# Nanobody swaps against a KTSC domain-containing protein

The starting design was a nanobody (VHH) that sat on a KTSC domain-containing protein from Sphingomonadaceae mainly through CDR3, with support from CDR1 and CDR2.

Target sequence: MPSSVIRRFDYDERDQRLDIEFVSGNRYSYHQVPARIATALRAATSKGSFFNRRIRDHFAFTRREAD

Starting nanobody: QVQLQESGGGLVQAGGSLRLSCAASGGILEFYVMAWFRQAPGKAREFAAGIELDGDKTDYEDSVKGRFTISRDNAKNTMYLQMNSLKPEDTAVYYCAATDPGGRRWSSSRFPPLYWGKGTQVTVSS

Backbone model:
Amino acid sequence: MPSSVIRRFDYDERDQRLDIEFVSGNRYSYHQVPARIATALRAATSKGSFFNRRIRDHFAFTRREAD
Amino acid sequence: QVQLQESGGGLVQAGGSLRLSCAASGGILEFYVMAWFRQAPGKAREFAAGIELDGDKTDYEDSVKGRFTISRDNAKNTMYLQMNSLKPEDTAVYYCAATDPGGRRWSSSRFPPLYWGKGTQVTVSS
Repeated sequence: MPSSVIRRFDYDERDQRLDIEFVSGNRYSYHQVPARIATALRAATSKGSFFNRRIRDHFAFTRREAD
Repeated sequence: QVQLQESGGGLVQAGGSLRLSCAASGGILEFYVMAWFRQAPGKAREFAAGIELDGDKTDYEDSVKGRFTISRDNAKNTMYLQMNSLKPEDTAVYYCAATDPGGRRWSSSRFPPLYWGKGTQVTVSS
């Protein structure tokens, strides 16, 4: 079992959009995310903890249901 | 997909205690934000208590704060609500609920949960 609630993520620098898929299968797009936040997420020892502190409730988002 | 099942409800006298349980199947509760909601007769379903992924962050509706304690046991894949000093106004159907962490925190947002249990009746007699 992965130790993280985040299954994968990707950052679109041009659109400043951070896309995160959680282990639930649901996908979220976070908007107007500075590149430094995406870089810090990639480097974080605990990506779930970083998400909770720096991303959750800090950016507008759109939710997509699991495919 | 996560399926949730509540148990532990019943009839209790005012001042008494009950412990509700929410068992999960089809998923690992450790990866979900969990909450208890309740719906009193003639009222809308409302948030009662919530517990975040890190386990140390809990939140409570003001009317139950100090009397109810939410907790989880990851080894048993089960969430609990310990209800003490029960009052007749606590009479309600109690629902277990879960969501992934991608949305807003429930204390800062009214986003509906992704998964609901079937509910368990709690009746507090005076």

Numbering runs sequentially along each chain, without an antibody scheme. Binder D100 to G103 lay across the target's aromatic F22, Y28 and Y30 and its loop residue R56. Binder F31 and Y32 rested against target V23 and S24, while binder E52 formed a salt bridge with target R56.

All structures here were predicted, and every binding verdict came from scoring those models, not from measurement. Each mutant was built on and compared with the best design so far, called the template.

## 1. G102R

G102R made predicted binding far weaker. This CDR3 glycine had hydrogen-bonded to target Y30 through its backbone, and the mutant had no reliable pose. Arginine was probably too long for the aromatic surroundings.

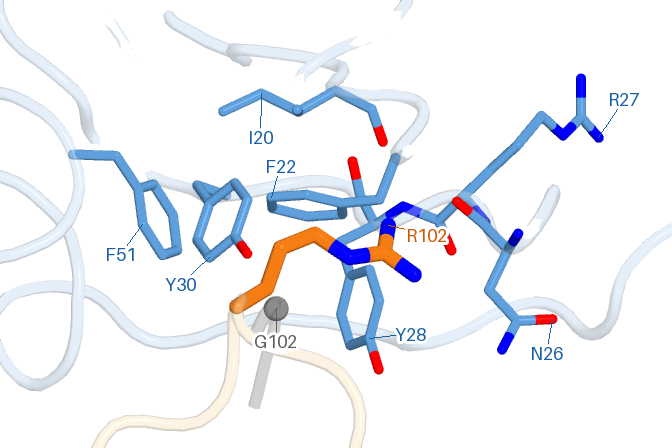
G102R overlaid on the template's pose near target F22, Y28 and Y30, with the old side chain gray, the new one orange and target residues blue. The close-ups each come from a single predicted structure, whose polar contacts are dashed; only those that persist from model to model count as bonds in the text.

## 2. P101E and R104Y

This CDR3 pair underperformed badly in silico. P101 had packed against target V5 and F22, and R104 against target F61, but the mutant could not be placed confidently. A charge on that hydrophobic patch may have been costly, though neither swap was tested alone.

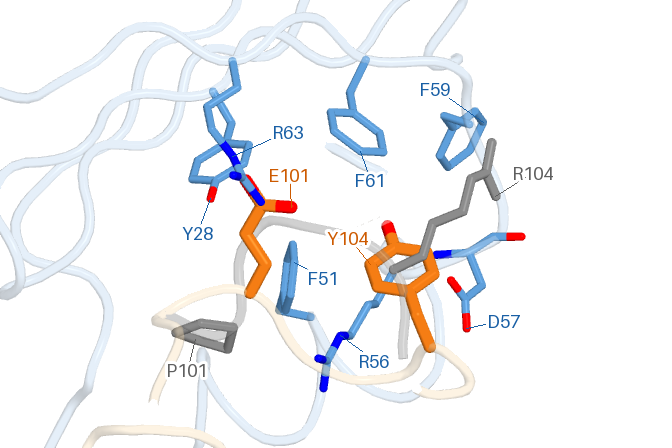
P101E and R104Y overlaid on the template's pose near target F51, R56 and F61.

## 3. D100F

With D100F, predicted binding was much weaker. The CDR3 aspartate had hydrogen-bonded to target S24, N26 and Y28. Phenylalanine's ring cannot replace those bonds, which likely explains why no dependable pose emerged.

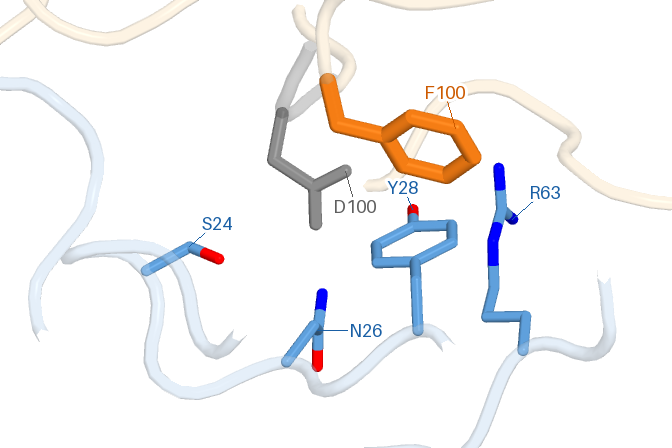
D100F overlaid on the template's pose near target S24, N26 and Y28.

## 4. V33E

V33E outperformed the starting design in silico and became the template. The CDR1 valine had only grazed target R56, whereas glutamate formed a salt bridge with it. Binder E52 lost its own bridge to that arginine, so the gain may have reflected a better-placed acid.

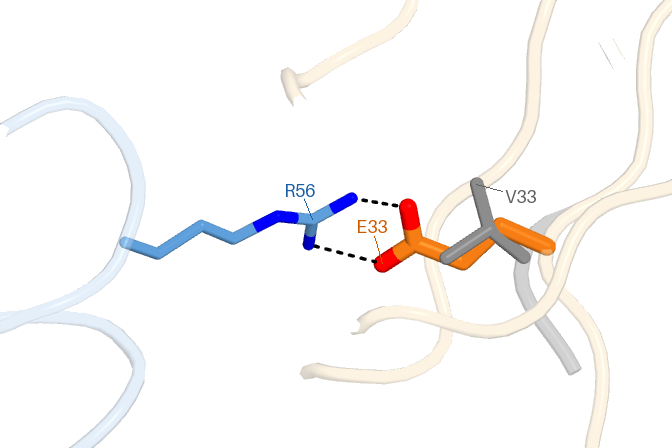
V33E beside target R56.

## 5. E33V and R105S

Predicted binding was stronger with E33V and R105S, and both were carried forward. Restoring valine returned the target R56 salt bridge to binder E52, and binder F31 gained packing on target P2 and V5.

In CDR3, R105 had paired with target D57 but held its positive charge close to target R56. Serine hydrogen-bonded to D57 without that repulsion. Since only R105S now differed from the start, it accounted for the net gain, plausibly by easing the charge conflict.

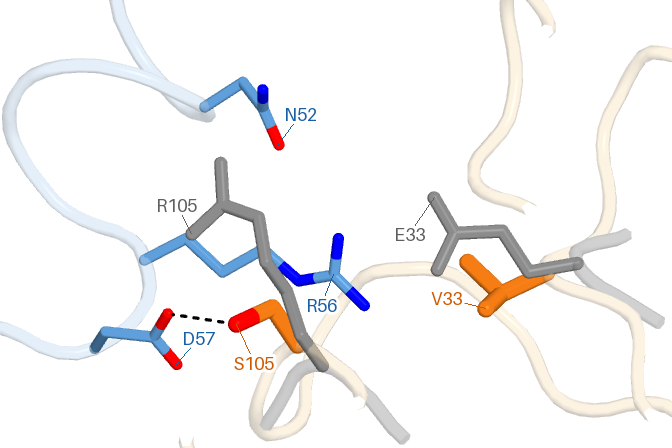
R105S and E33V with target N52, R56 and D57.

## 6. E52D and G103Y

The mutant carrying E52D and G103Y fell far below the template in silico. The shorter CDR2 acid lost the salt bridge to target R56. In CDR3, tyrosine packed against target Y28 and F61, but the glycine's backbone hydrogen bond to R56 was gone. The new packing apparently could not offset the loosened hold on R56.

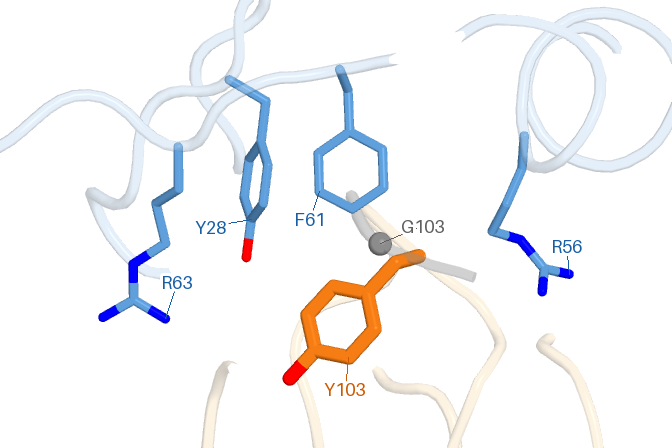
G103Y among target Y28, R56, F61 and R63.

## 7. F31L and P101N

Together, F31L and P101N left predicted binding far weaker, with no trustworthy pose. F31 had covered target P2, V5 and V23, and P101 had adjoined it on target V5 and F22. A smaller leucine and a polar asparagine could each have undermined this hydrophobic cluster.

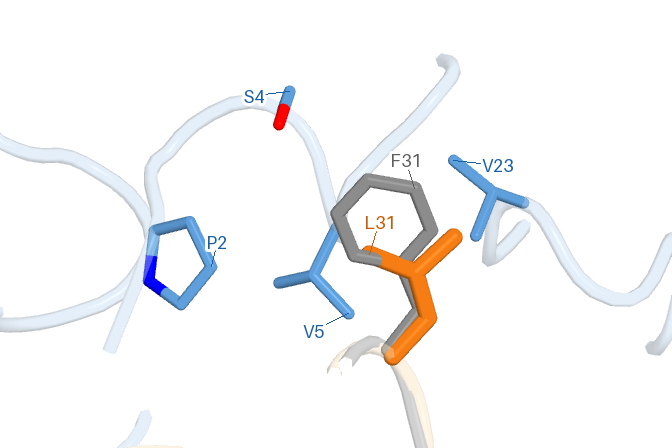
F31L overlaid on the template's pose near target P2, V5 and V23.

## 8. G103V and R104F

G103V with R104F underperformed by a wide margin in silico and yielded no confident placement. Both original residues had made backbone hydrogen bonds to target R56, and R104 had also bonded to the backbone of target F59. Branched valine may have strained the loop, while phenylalanine lacked arginine's polar tip.

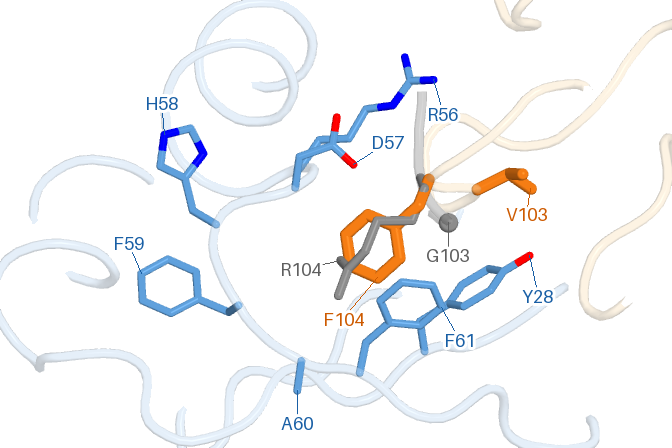
R104F and G103V with target Y28, R56, F59 and F61.

## 9. F31Y and R104F

Predicted binding was weaker for F31Y with R104F. Y31 kept target V5 and V23 but traded P2 for S4. F104 packed against target R56, giving up arginine's contacts with target D57, F59 and F61. Binder G103 and S105 also lost backbone hydrogen bonds, suggesting a less well seated CDR3.

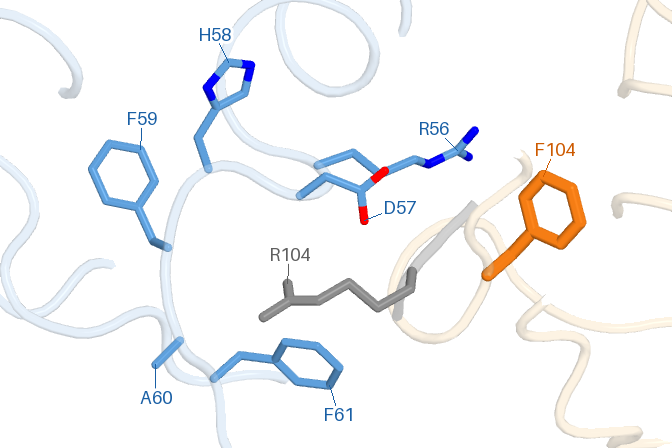
R104F beside target R56, D57, F59 and F61.

## 10. D54K and G103Q

Combining D54K and G103Q gave much weaker predicted binding. In CDR2, D54 had hydrogen-bonded to the backbone of target M1, whereas lysine found no stable partner. Q103 kept the backbone bond to target R56 and added contacts with target Y28 and R63. Binder L53 lost target M1 and binder R104 lost its backbone bond to R56, but these changes did not clearly explain so large a drop.

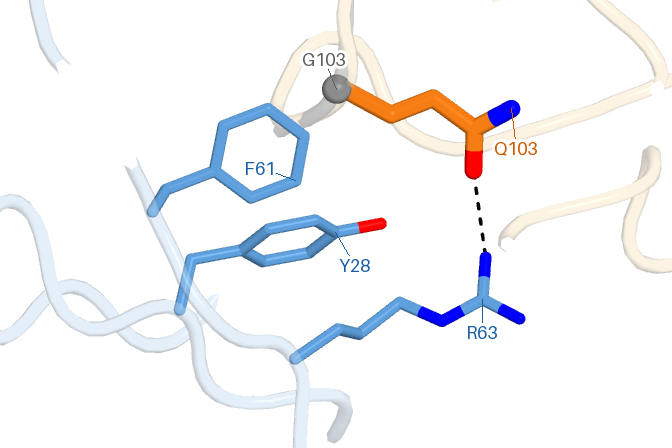
G103Q among target Y28, F61 and R63.

## 11. E52D and S108E

E52D paired with S108E underperformed the template in silico. D52 hydrogen-bonded to target N52 instead of bridging to R56. In CDR3, S108 had rested against target D57, but glutamate made no lasting contact, perhaps because the acids repelled each other.

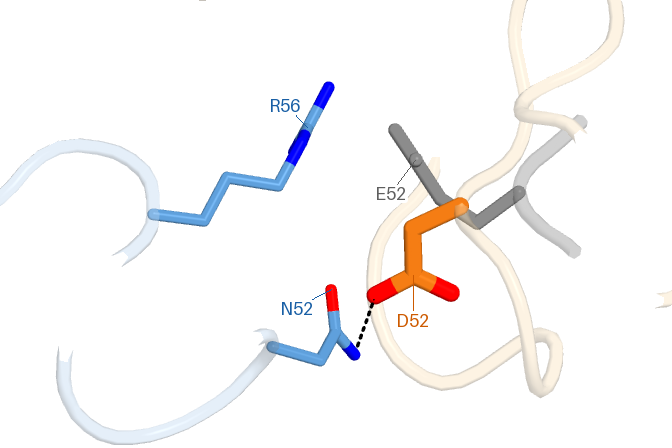
E52D near target N52 and R56.

## 12. E52D

On its own, E52D made predicted binding weaker. Aspartate again exchanged the target R56 salt bridge for a bond to target N52, and binder Y32 and P101 slipped off target S24 and V5, respectively. Glutamate's extra carbon seemed to let it reach R56 without disturbing these contacts. The steeper fall of mutant 6 suggested that G103Y had added a cost of its own.

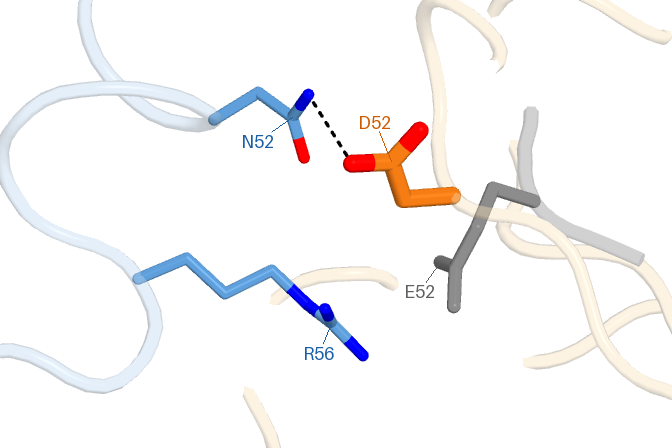
E52D between target N52 and R56.

## 13. G102A and R104Y

This pair outperformed the template in silico and replaced it. A102 kept the backbone hydrogen bond to target Y30 and added packing against target F22, Y28 and F61. Its methyl group appeared to fill an aromatic pocket too tight for arginine.

Y104 stayed against target F61, and its backbone bonded to target D57 instead of R56. Binder S105 and S108 lost their contacts with D57. The credit could not be divided between the swaps.

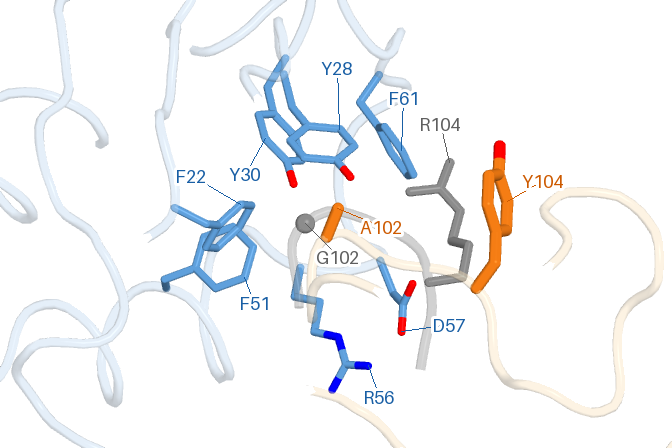
G102A and R104Y among target F22, Y28, Y30, D57 and F61.

## 14. G103Y and L114T

Predicted binding was far weaker after G103Y and L114T, and the pose was unresolved. G103 had only brushed target R56, D57 and F61, while L114, late in CDR3, had packed against target R63. Tyrosine may have crowded the loop, and threonine offered less hydrophobic surface.

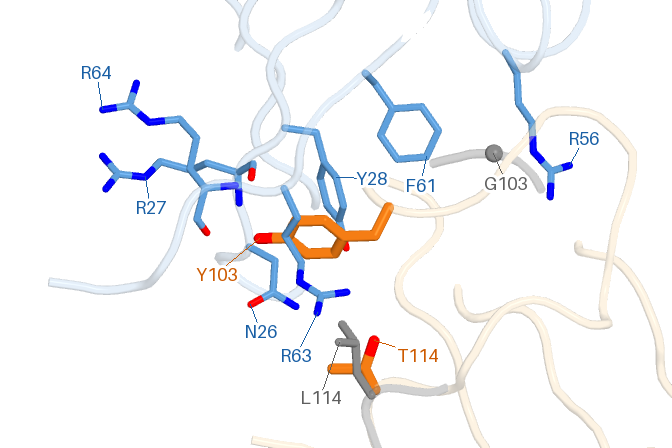
G103Y and L114T overlaid on the template's pose near target Y28, F61 and R63.

## 15. F31Y and G103Y

In silico, F31Y with G103Y underperformed severely and gave no credible pose. The swaps added a hydroxyl to the ring covering target P2, V5 and V23, and a large side chain where glycine had skimmed target R56 and F61. Either could have unsettled the fit.

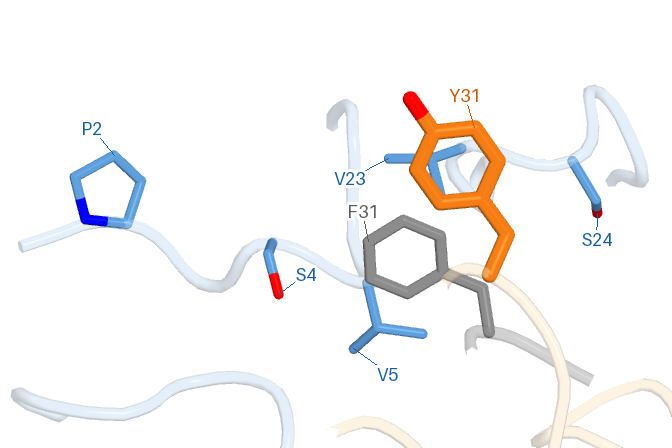
F31Y near target P2, V5 and V23.

## 16. E52D and G103Y

On this template, E52D and G103Y gave weaker predicted binding. D52 retained the salt bridge to target R56, and Y103 packed against target Y28 and F61. However, binder A102 and Y104 lost their backbone bonds to target Y30 and D57, and binder F111 left F61. The tyrosine may have gained its contacts by displacing its neighbours.

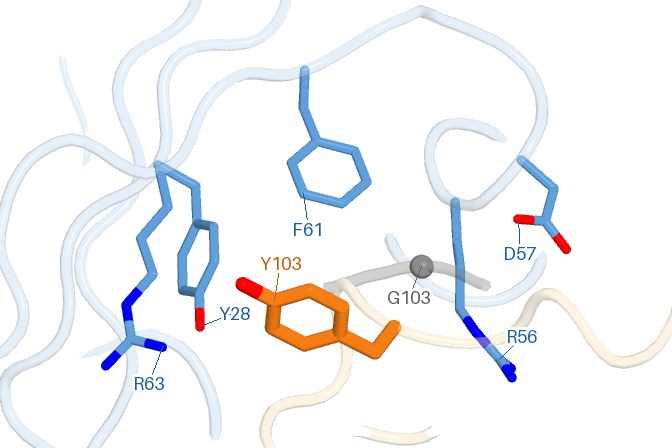
G103Y among target Y28, D57 and F61.

## 17. P101H and F111Y

P101H and F111Y together underperformed heavily in silico, leaving no reliable pose. P101 had packed against target M1, V5 and F22, and F111, also in CDR3, against target F61. Both swaps made hydrophobic contacts more polar, and histidine also removed proline's backbone restraint, so the cause remained uncertain.

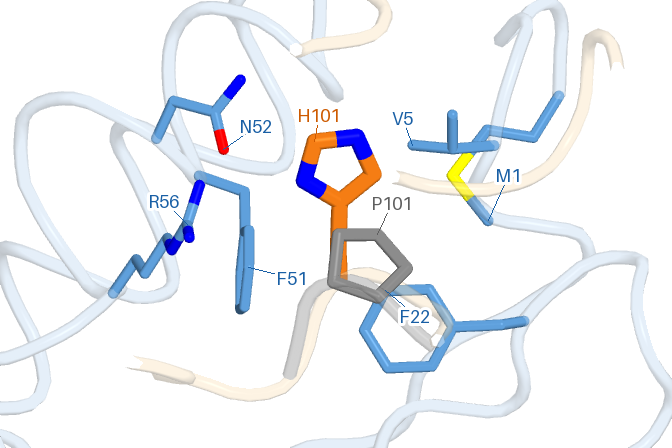
P101H overlaid on the template's pose near target M1, V5 and F22.

## What the predictions favored

Mutant 13 was the best design, carrying G102A, R104Y and R105S. Its predicted binding was far stronger than the starting design's, although the modelled interface was only moderately confident.

Final nanobody: QVQLQESGGGLVQAGGSLRLSCAASGGILEFYVMAWFRQAPGKAREFAAGIELDGDKTDYEDSVKGRFTISRDNAKNTMYLQMNSLKPEDTAVYYCAATDPAGYSWSSSRFPPLYWGKGTQVTVSS

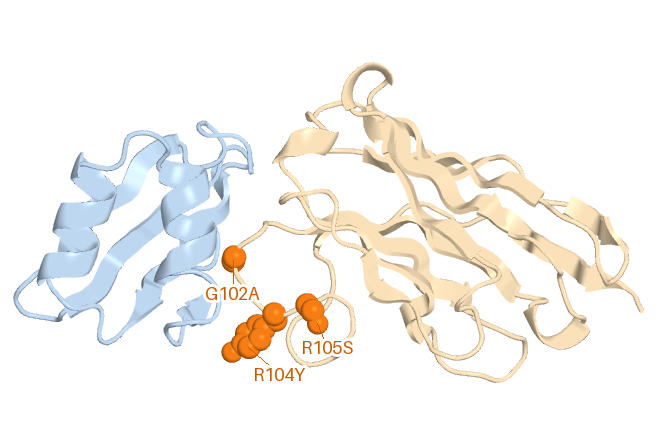
The final complex, with the target pale blue, the binder pale orange and side chains changed from the start as orange spheres.

The predictions favored a compact CDR3 core: aspartate at binder position 100 for target S24, N26 and Y28, proline at 101 against target V5 and F22, and a small residue at 102 among the target's aromatic rings. Around it, the best model had F31 on the target's N-terminal hydrophobic patch, and Y104 and F111 against target F61. Target R56 was best served by a glutamate within reach, as at binder position 52, and by neutral serine rather than arginine at binder position 105.

The models argued against bulk at binder positions 100 and 102 and against shortening E52. Every mutant that replaced binder F31, P101 or G103 also underperformed, although those swaps were only tested in pairs.